# Editing a minibinder against a Nocardioides acetyltransferase

Our target was the [ribosomal protein bS18]-alanine N-acetyltransferase from Nocardioides.

Target sequence: MIRNALAADVDAVVELEDELFGAEAWDADTLLDDLERAGRRFVVFEDDLEVIGYAITMFAGDIADLARIGVHPSRQREGIAAALLDHVVDAAREDGADRMLLEVSAMNPEALAFYDAGDFEQIDTRPRYYKDGSDAIVMRRSLGPSSDWSAP

Starting binder sequence: SPEPYEVTADDLEALSRGDEALRLRVREEARAQGIGNFFALYVAIARALAEGASEEELKALLRERRSVLSAREGRAYRQLVRAVKEVFERRRRR

This is the structural model for those sequences.
Amino acid sequence: MIRNALAADVDAVVELEDELFGAEAWDADTLLDDLERAGRRFVVFEDDLEVIGYAITMFAGDIADLARIGVHPSRQREGIAAALLDHVVDAAREDGADRMLLEVSAMNPEALAFYDAGDFEQIDTRPRYYKDGSDAIVMRRSLGPSSDWSAP
Amino acid sequence: SPEPYEVTADDLEALSRGDEALRLRVREEARAQGIGNFFALYVAIARALAEGASEEELKALLRERRSVLSAREGRAYRQLVRAVKEVFERRRRR
């Protein structure tokens, strides 16, 4: 079940952030701000009252940014990330976005394959973007039948 | 930060049986940590368990009332969810 995040979910999402992102993990204050800030969507995937996945998007006019998506390591490869992505894509369309952007580490082939399967395509590279010195791959997905896309 | 509050299946069963000393300790710890809405939920779950509520009825109550909890109450809430599941796991095994 995908639903909007609640304040009580922040503890679970912090734990997932630590497990998934290490030095790049977001803290409780950042997540709570995202829960309350306008122009954000913060959803969780809940199974039997346990939060096992989440996604956070930002909106600015015709562009949505996928700021975060994560799934508990023991529950990966069950289609949960794809369900979260579909949900936030649909929400972005309803908010008037015609494209979605993201950054992903060039050193994360599983995530790159996931986004490629989700109709994202690489449009740019940002050298040494992450704290570990790895590059970010910038990817974009069209969200509409006559989407406008920008070349870098 | 104070010692983390812990919710266990054993404590939930004890509360449901009417352990007054435990109830007072839990209330005092909840006041000290500012998690009073969680304390109210915990007592409601223990009472419903004592009255014979099913696992699904307790999960429905947890689902219904989680929206009033603050971020600082999230850990205790997660522990209570797990305690409810454990109580019924034990009952299914015996």

Nobody measured binding here; every structure and outcome came from a computational prediction.

## Binder helices 4 and 5 and the loop between them

Let's begin with S67I+S70F+R78E, which ranked far worse than the starting design, our incumbent. Binder S67, in helix 4, had rested against target L6, and S70, in the loop, had grazed target A7 and A8. In helix 5, R78 had formed salt bridges with target D11 and E15. The mutant could not be placed reliably on the target. A glutamate facing those acids is a natural suspect, although the two bulkier side chains may have contributed.

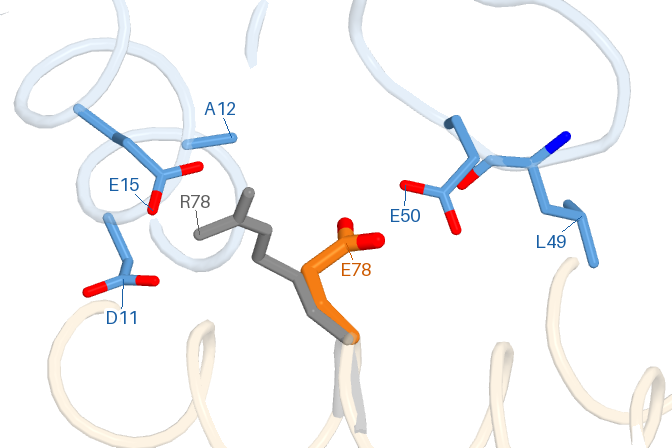
R78E laid onto the incumbent's pose, with the old side chain in gray, the new one in orange, and target residues including D11, A12 and E15 in blue. These views use one predicted model apiece and draw its polar contacts as dashes; the text goes by what most predictions agree on, which may be fewer bonds.

R66Q+S67E+R82N was predicted to be damaging. In binder helix 4, R66 had bridged to target E46 while sitting near the like charge of target R3. Glutamine instead hydrogen-bonded to target R3 and D9, and binder R63 took over the bridge to E46. E67 stayed against target L6. Over in helix 5, the shorter, neutral N82 lost the salt bridge to target E50, a loss the new contacts may not have repaid.

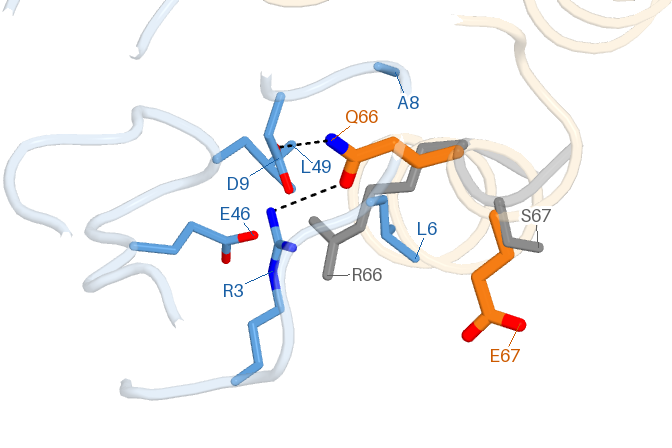
R66Q and S67E beside target R3, L6, D9 and E46.

With A71M+V81F, the predicted damage was large. Both positions lay in binder helix 5, where A71 had nestled against target A7, and V81 against target L49. The replacements were still hydrophobic but considerably bigger, so crowding is plausible. With no dependable model of the mutant complex, we cannot say where it might have arisen.

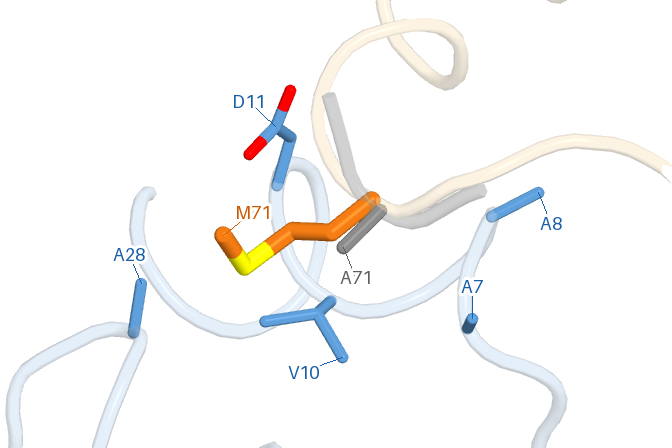
A71M near target A7, A8, V10 and D11.

The mutant S70V+K85Y ranked worse than the incumbent. Valine in the binder's loop only brushed target A7 and A8, just as serine had. The clearer change was in helix 5, where K85 had formed salt bridges with target D48 and E50 and a hydrogen bond to the D48 backbone. Tyrosine kept that backbone bond and also hydrogen-bonded to the D48 side chain, but the bridges were gone. This suggests that the positive charge itself was useful.

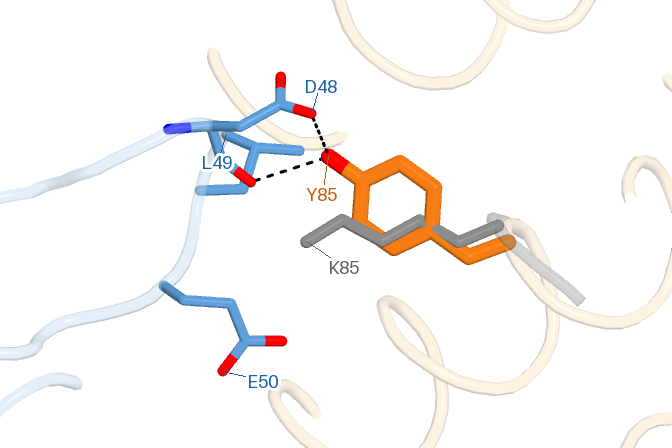
K85Y with target D48, L49 and E50.

## Around target D48, L49 and neighboring acids

Now take L69V+K85V, which was predicted to be severely damaging. Binder L69, in the loop, had made only glancing contact with target A7 and A8, whereas K85 had been closely engaged with target D48 and E50. A valine side chain offers neither a charge nor a hydrogen bond. That may be why no convincing complex emerged, though shortening residue 69 could also have disturbed the loop.

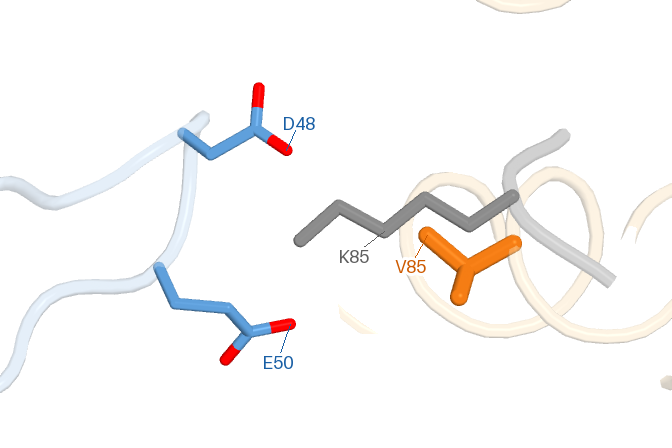
K85V with target D48 and E50.

R63Q+R66E ranked far worse. In binder helix 4, R63 had leaned on target L49, and R66 had paired with target E46. The mutant's position on the target was uncertain, so we have to reason from chemistry. E66 would face an acid with a like charge, and Q63 could not supply the substitute salt bridge that R63 had made in the mutant containing R66Q.

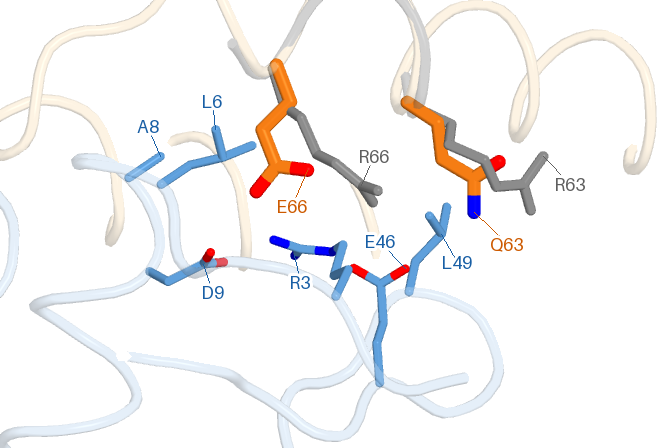
R66E and R63Q laid onto the incumbent's pose, near target R3, D9, E46 and L49.

For S67F+G74W+R78F, the prediction was again one of heavy damage. Binder S67 had touched target L6, and G74, in helix 5, had skimmed target A8 and D11. Tryptophan needs far more room than glycine, and phenylalanine at 78 cannot reproduce arginine's salt bridges to target D11 and E15. Any of the three aromatic rings might help explain why the binder found no well-defined seat.

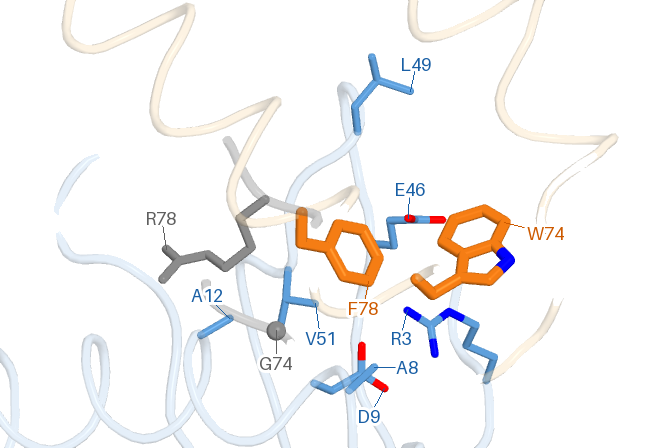
R78F and G74W, with target residues including A8, D9, A12 and L49.

## Binder position 71 and target A7

K59R+A71S ranked worse. In binder helix 4, arginine preserved what K59 had done, bridging to target D48 and lying against target L49. Serine likewise preserved the contact between binder position 71 and target A7. The contacts therefore don't explain the decline.

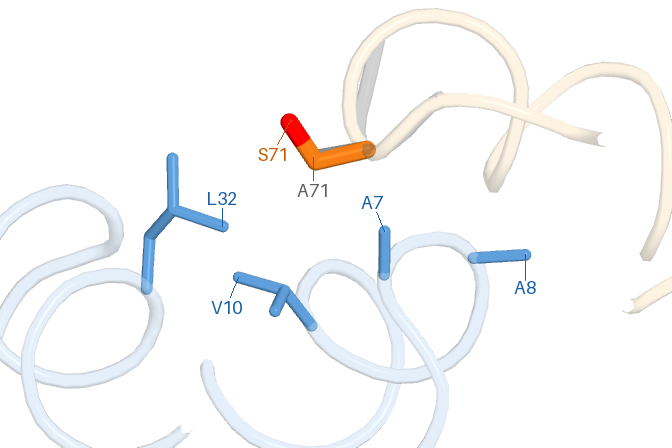
A71S near target A7, A8, V10 and L32.

What about L69I+S70K+A71I? It was predicted to be damaging. In the binder's loop, I69 settled more closely against target A8, while K70 only grazed target A7. I71 met target V10 and L32 in place of A7, and binder S67 lost its contact with target L6. Perhaps the added bulk shifted this end of the binder. Notice that new hydrophobic contacts did not add up to a better design.

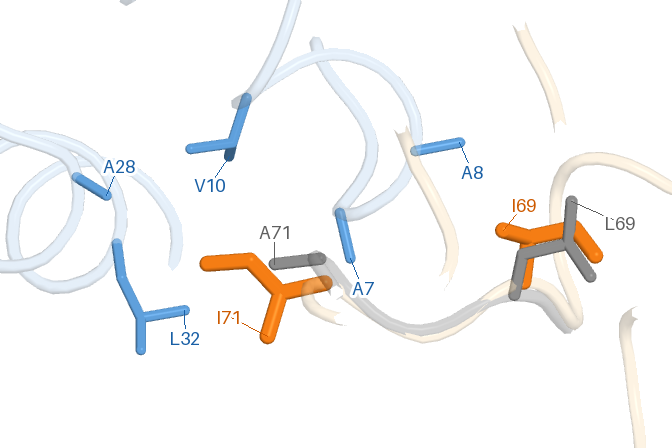
A71I and L69I with target A7, A8, V10 and L32.

A71P+E73A+R91K, all in binder helix 5, also ranked worse than the incumbent. Proline kept alanine's contact with target A7 and reached target L32 as well. Positions 73 and 91 had no lasting contact with the target before or after. The contacts offer no clear cause, and the cost may have lain within the helix itself.

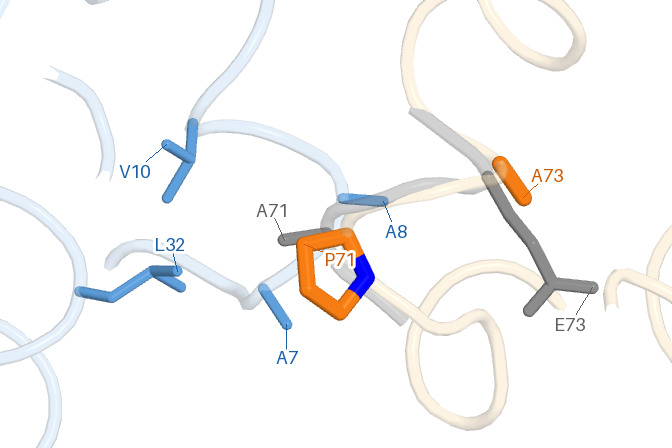
A71P and E73A, shown with target A7, V10 and L32.

In K59Q+A71P, the proline had a different companion, and the mutant ranked far worse. Binder A71 had sat against target A7, and K59 had paired with target D48, a salt bridge that neutral glutamine cannot make. This time there was no trustworthy placement of the binder. Since the previous mutant had held its place with P71, suspicion falls on K59Q or on the combination.

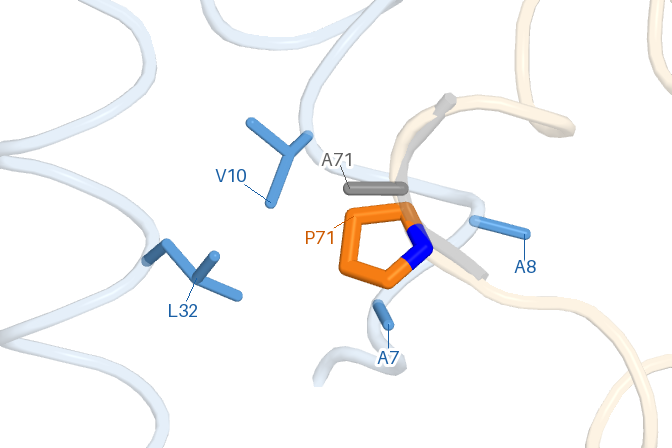
A71P laid onto the incumbent's pose, beside target A7, A8, V10 and L32.

## The scaffold behind the interface

V26A+R91L was predicted to be advantageous, and it became the incumbent. Neither binder position, 26 in helix 2 or 91 in helix 5, touched the target consistently in either form, so direct contacts don't account for the gain. Alanine generally suits a helix better than valine does, and it may have steadied the fold. We cannot separate its effect from that of R91L, and both edits were carried forward.

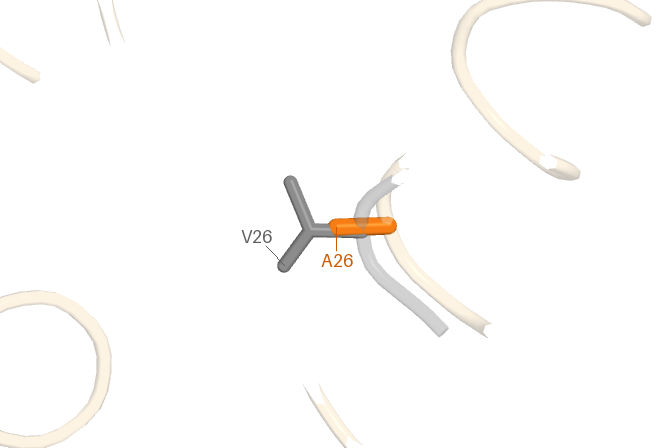
V26A in the binder, with no target residue near enough to be drawn.

On that background, E29Q+A32E+A40E ranked better and took over as the incumbent. Binder positions 29 and 32 lay in helix 2, and position 40 in helix 3, all without sustained target contact before or after. The edits removed one negative charge and added two, which might have suited the many arginines in the binder, but that is conjecture. All three were kept, along with V26A+R91L.

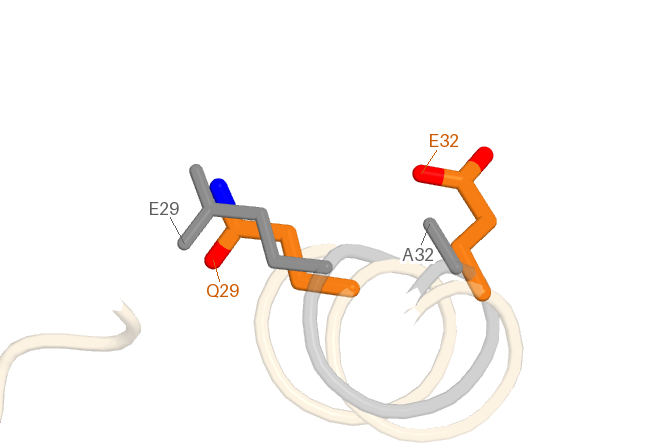
E29Q and A32E in the binder, too far from the target for any of its residues to appear.

## The face opposite target L6, D11 and D48

R63P+V81T+K85E was predicted to be highly damaging relative to this new incumbent. Binder R63 and V81 had both lain against target L49, and K85 had bridged to target D48 and E50. The mutant complex was poorly defined, and each edit offers a possible reason. Proline could disrupt helix 4, threonine would bring a hydroxyl to a hydrophobic contact, and glutamate would face the target's acidic loop.

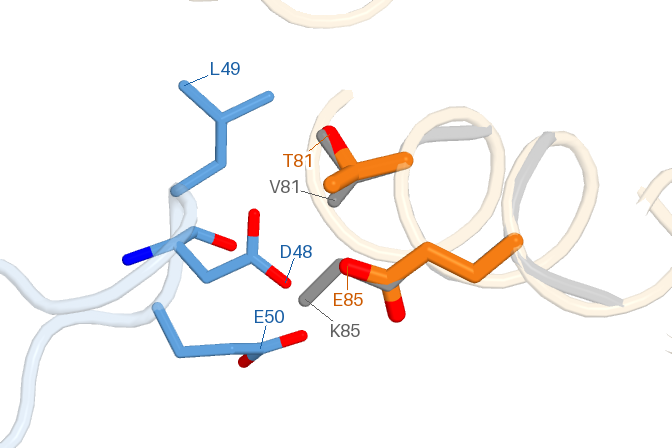
K85E and V81T laid onto the incumbent's pose, next to target D48, L49 and E50.

Next, R63Q+G74T+R75K ranked far worse. Binder R63 had contacted target L49, and G74 had lain just within reach of target A8 and D11. R75, which bridged to target D11 in the starting design, only brushed it in the incumbent. No reliable arrangement was found for the mutant. A branched threonine may not have fitted where glycine had been, but R63Q had also appeared in an earlier mutant that fared badly, so the cause stayed open.

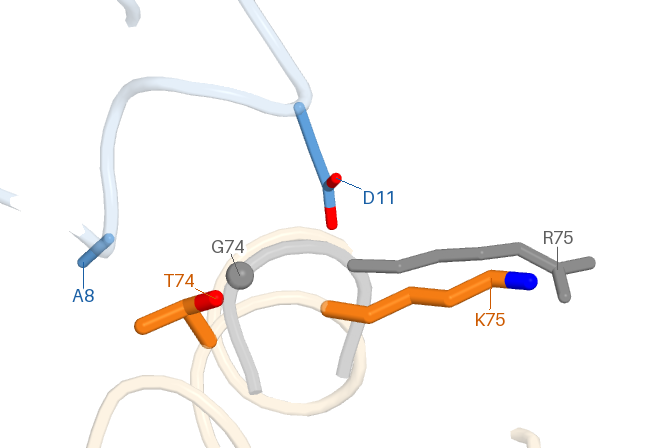
G74T and R75K with target A8 and D11.

Large damage was also predicted for K59F+L69F+K85N. In the incumbent, binder K59 and K85 had both paired with target D48, K85 had also paired with target E50, and L69 had come to rest against target A8. The mutant could not be positioned with any certainty. Losing both lysines presumably reduced the attraction to the target's acidic loop, and phenylalanine may have crowded the binder's own loop.

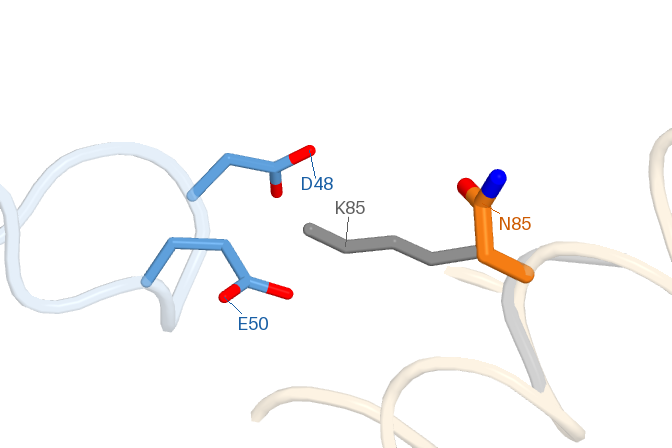
K85N laid onto the incumbent's pose, beside target D48 and E50.

K59I+S67D+A71D ranked far worse, and here we can see what changed. Binder I59 stayed against target L49 but gave up the salt bridge to target D48. D67 still touched target L6, while D71 kept target L32, which alanine had reached in the incumbent, and lost target A7. Elsewhere, binder L69 came away from target A8, and binder K85 lost its bridge to target E50. A more negative binder face was probably a poor match for this acidic surface and its small hydrophobic patches.

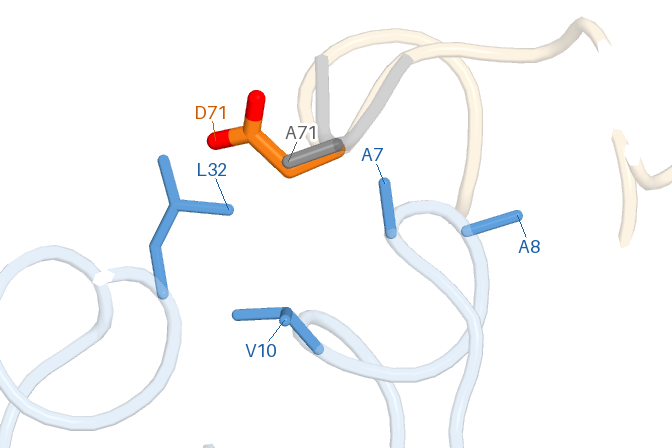
A71D near target A7, A8, V10 and L32.

I45V+S67G was predicted to be tolerated, ranking about level with the incumbent, which stayed in place. Binder position 45, in helix 3, had no persistent target contact with either side chain. Glycine at 67 all but lost the contact with target L6, while binder A71 gained one with target V10. The serine side chain thus appeared dispensable, at least in this pairing.

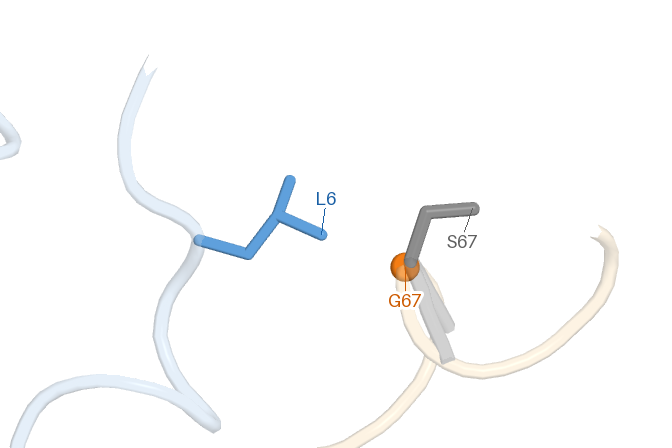
S67G beside target L6.

## The interface as a whole

The best design overall carried V26A+E29Q+A32E+A40E+R91L. It ranked far better than the start, and its interface was predicted with confidence.

Final binder sequence: SPEPYEVTADDLEALSRGDEALRLRAREQAREQGIGNFFELYVAIARALAEGASEEELKALLRERRSVLSAREGRAYRQLVRAVKEVFERLRRR

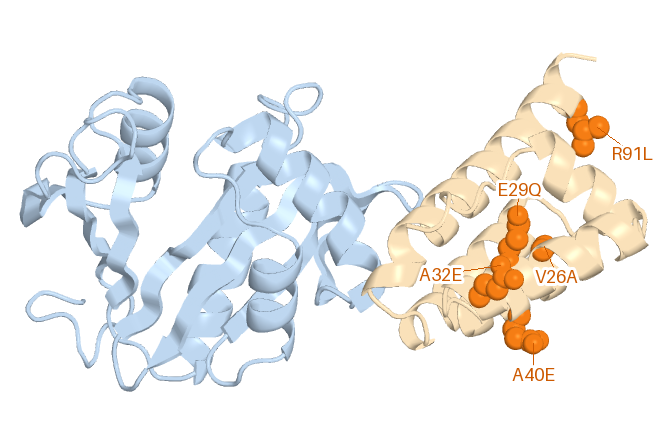
The whole final complex, with the target in pale blue, the binder in pale orange, and the side chains that differ from the start as orange spheres.

So what does this target want? The predictions favored a positively charged face on binder helices 4 and 5. Lysines at 59 and 85 paired with target D48, and K85 and R82 with target E50. Binder R66 met target E46, and binder R78 met target D11 and E15. Among these charges sat target L49, covered by binder L62 and V81 and by the long side chains of K59 and R63. Around the binder's loop, the predictions favored leucine at 69 against target A8 and a small alanine at 71 against target A7 and L32.

They argued against neutralizing or reversing those positive charges, adding acids to that face, or putting larger side chains at binder positions 71, 74 and 81. Because every mutant combined several edits, these are patterns, and no single residue was shown to be essential. Both predicted gains came from edits without steady target contact, so the approach the predictions favored was to keep the basic and hydrophobic side chains of the interface and vary the scaffold around them.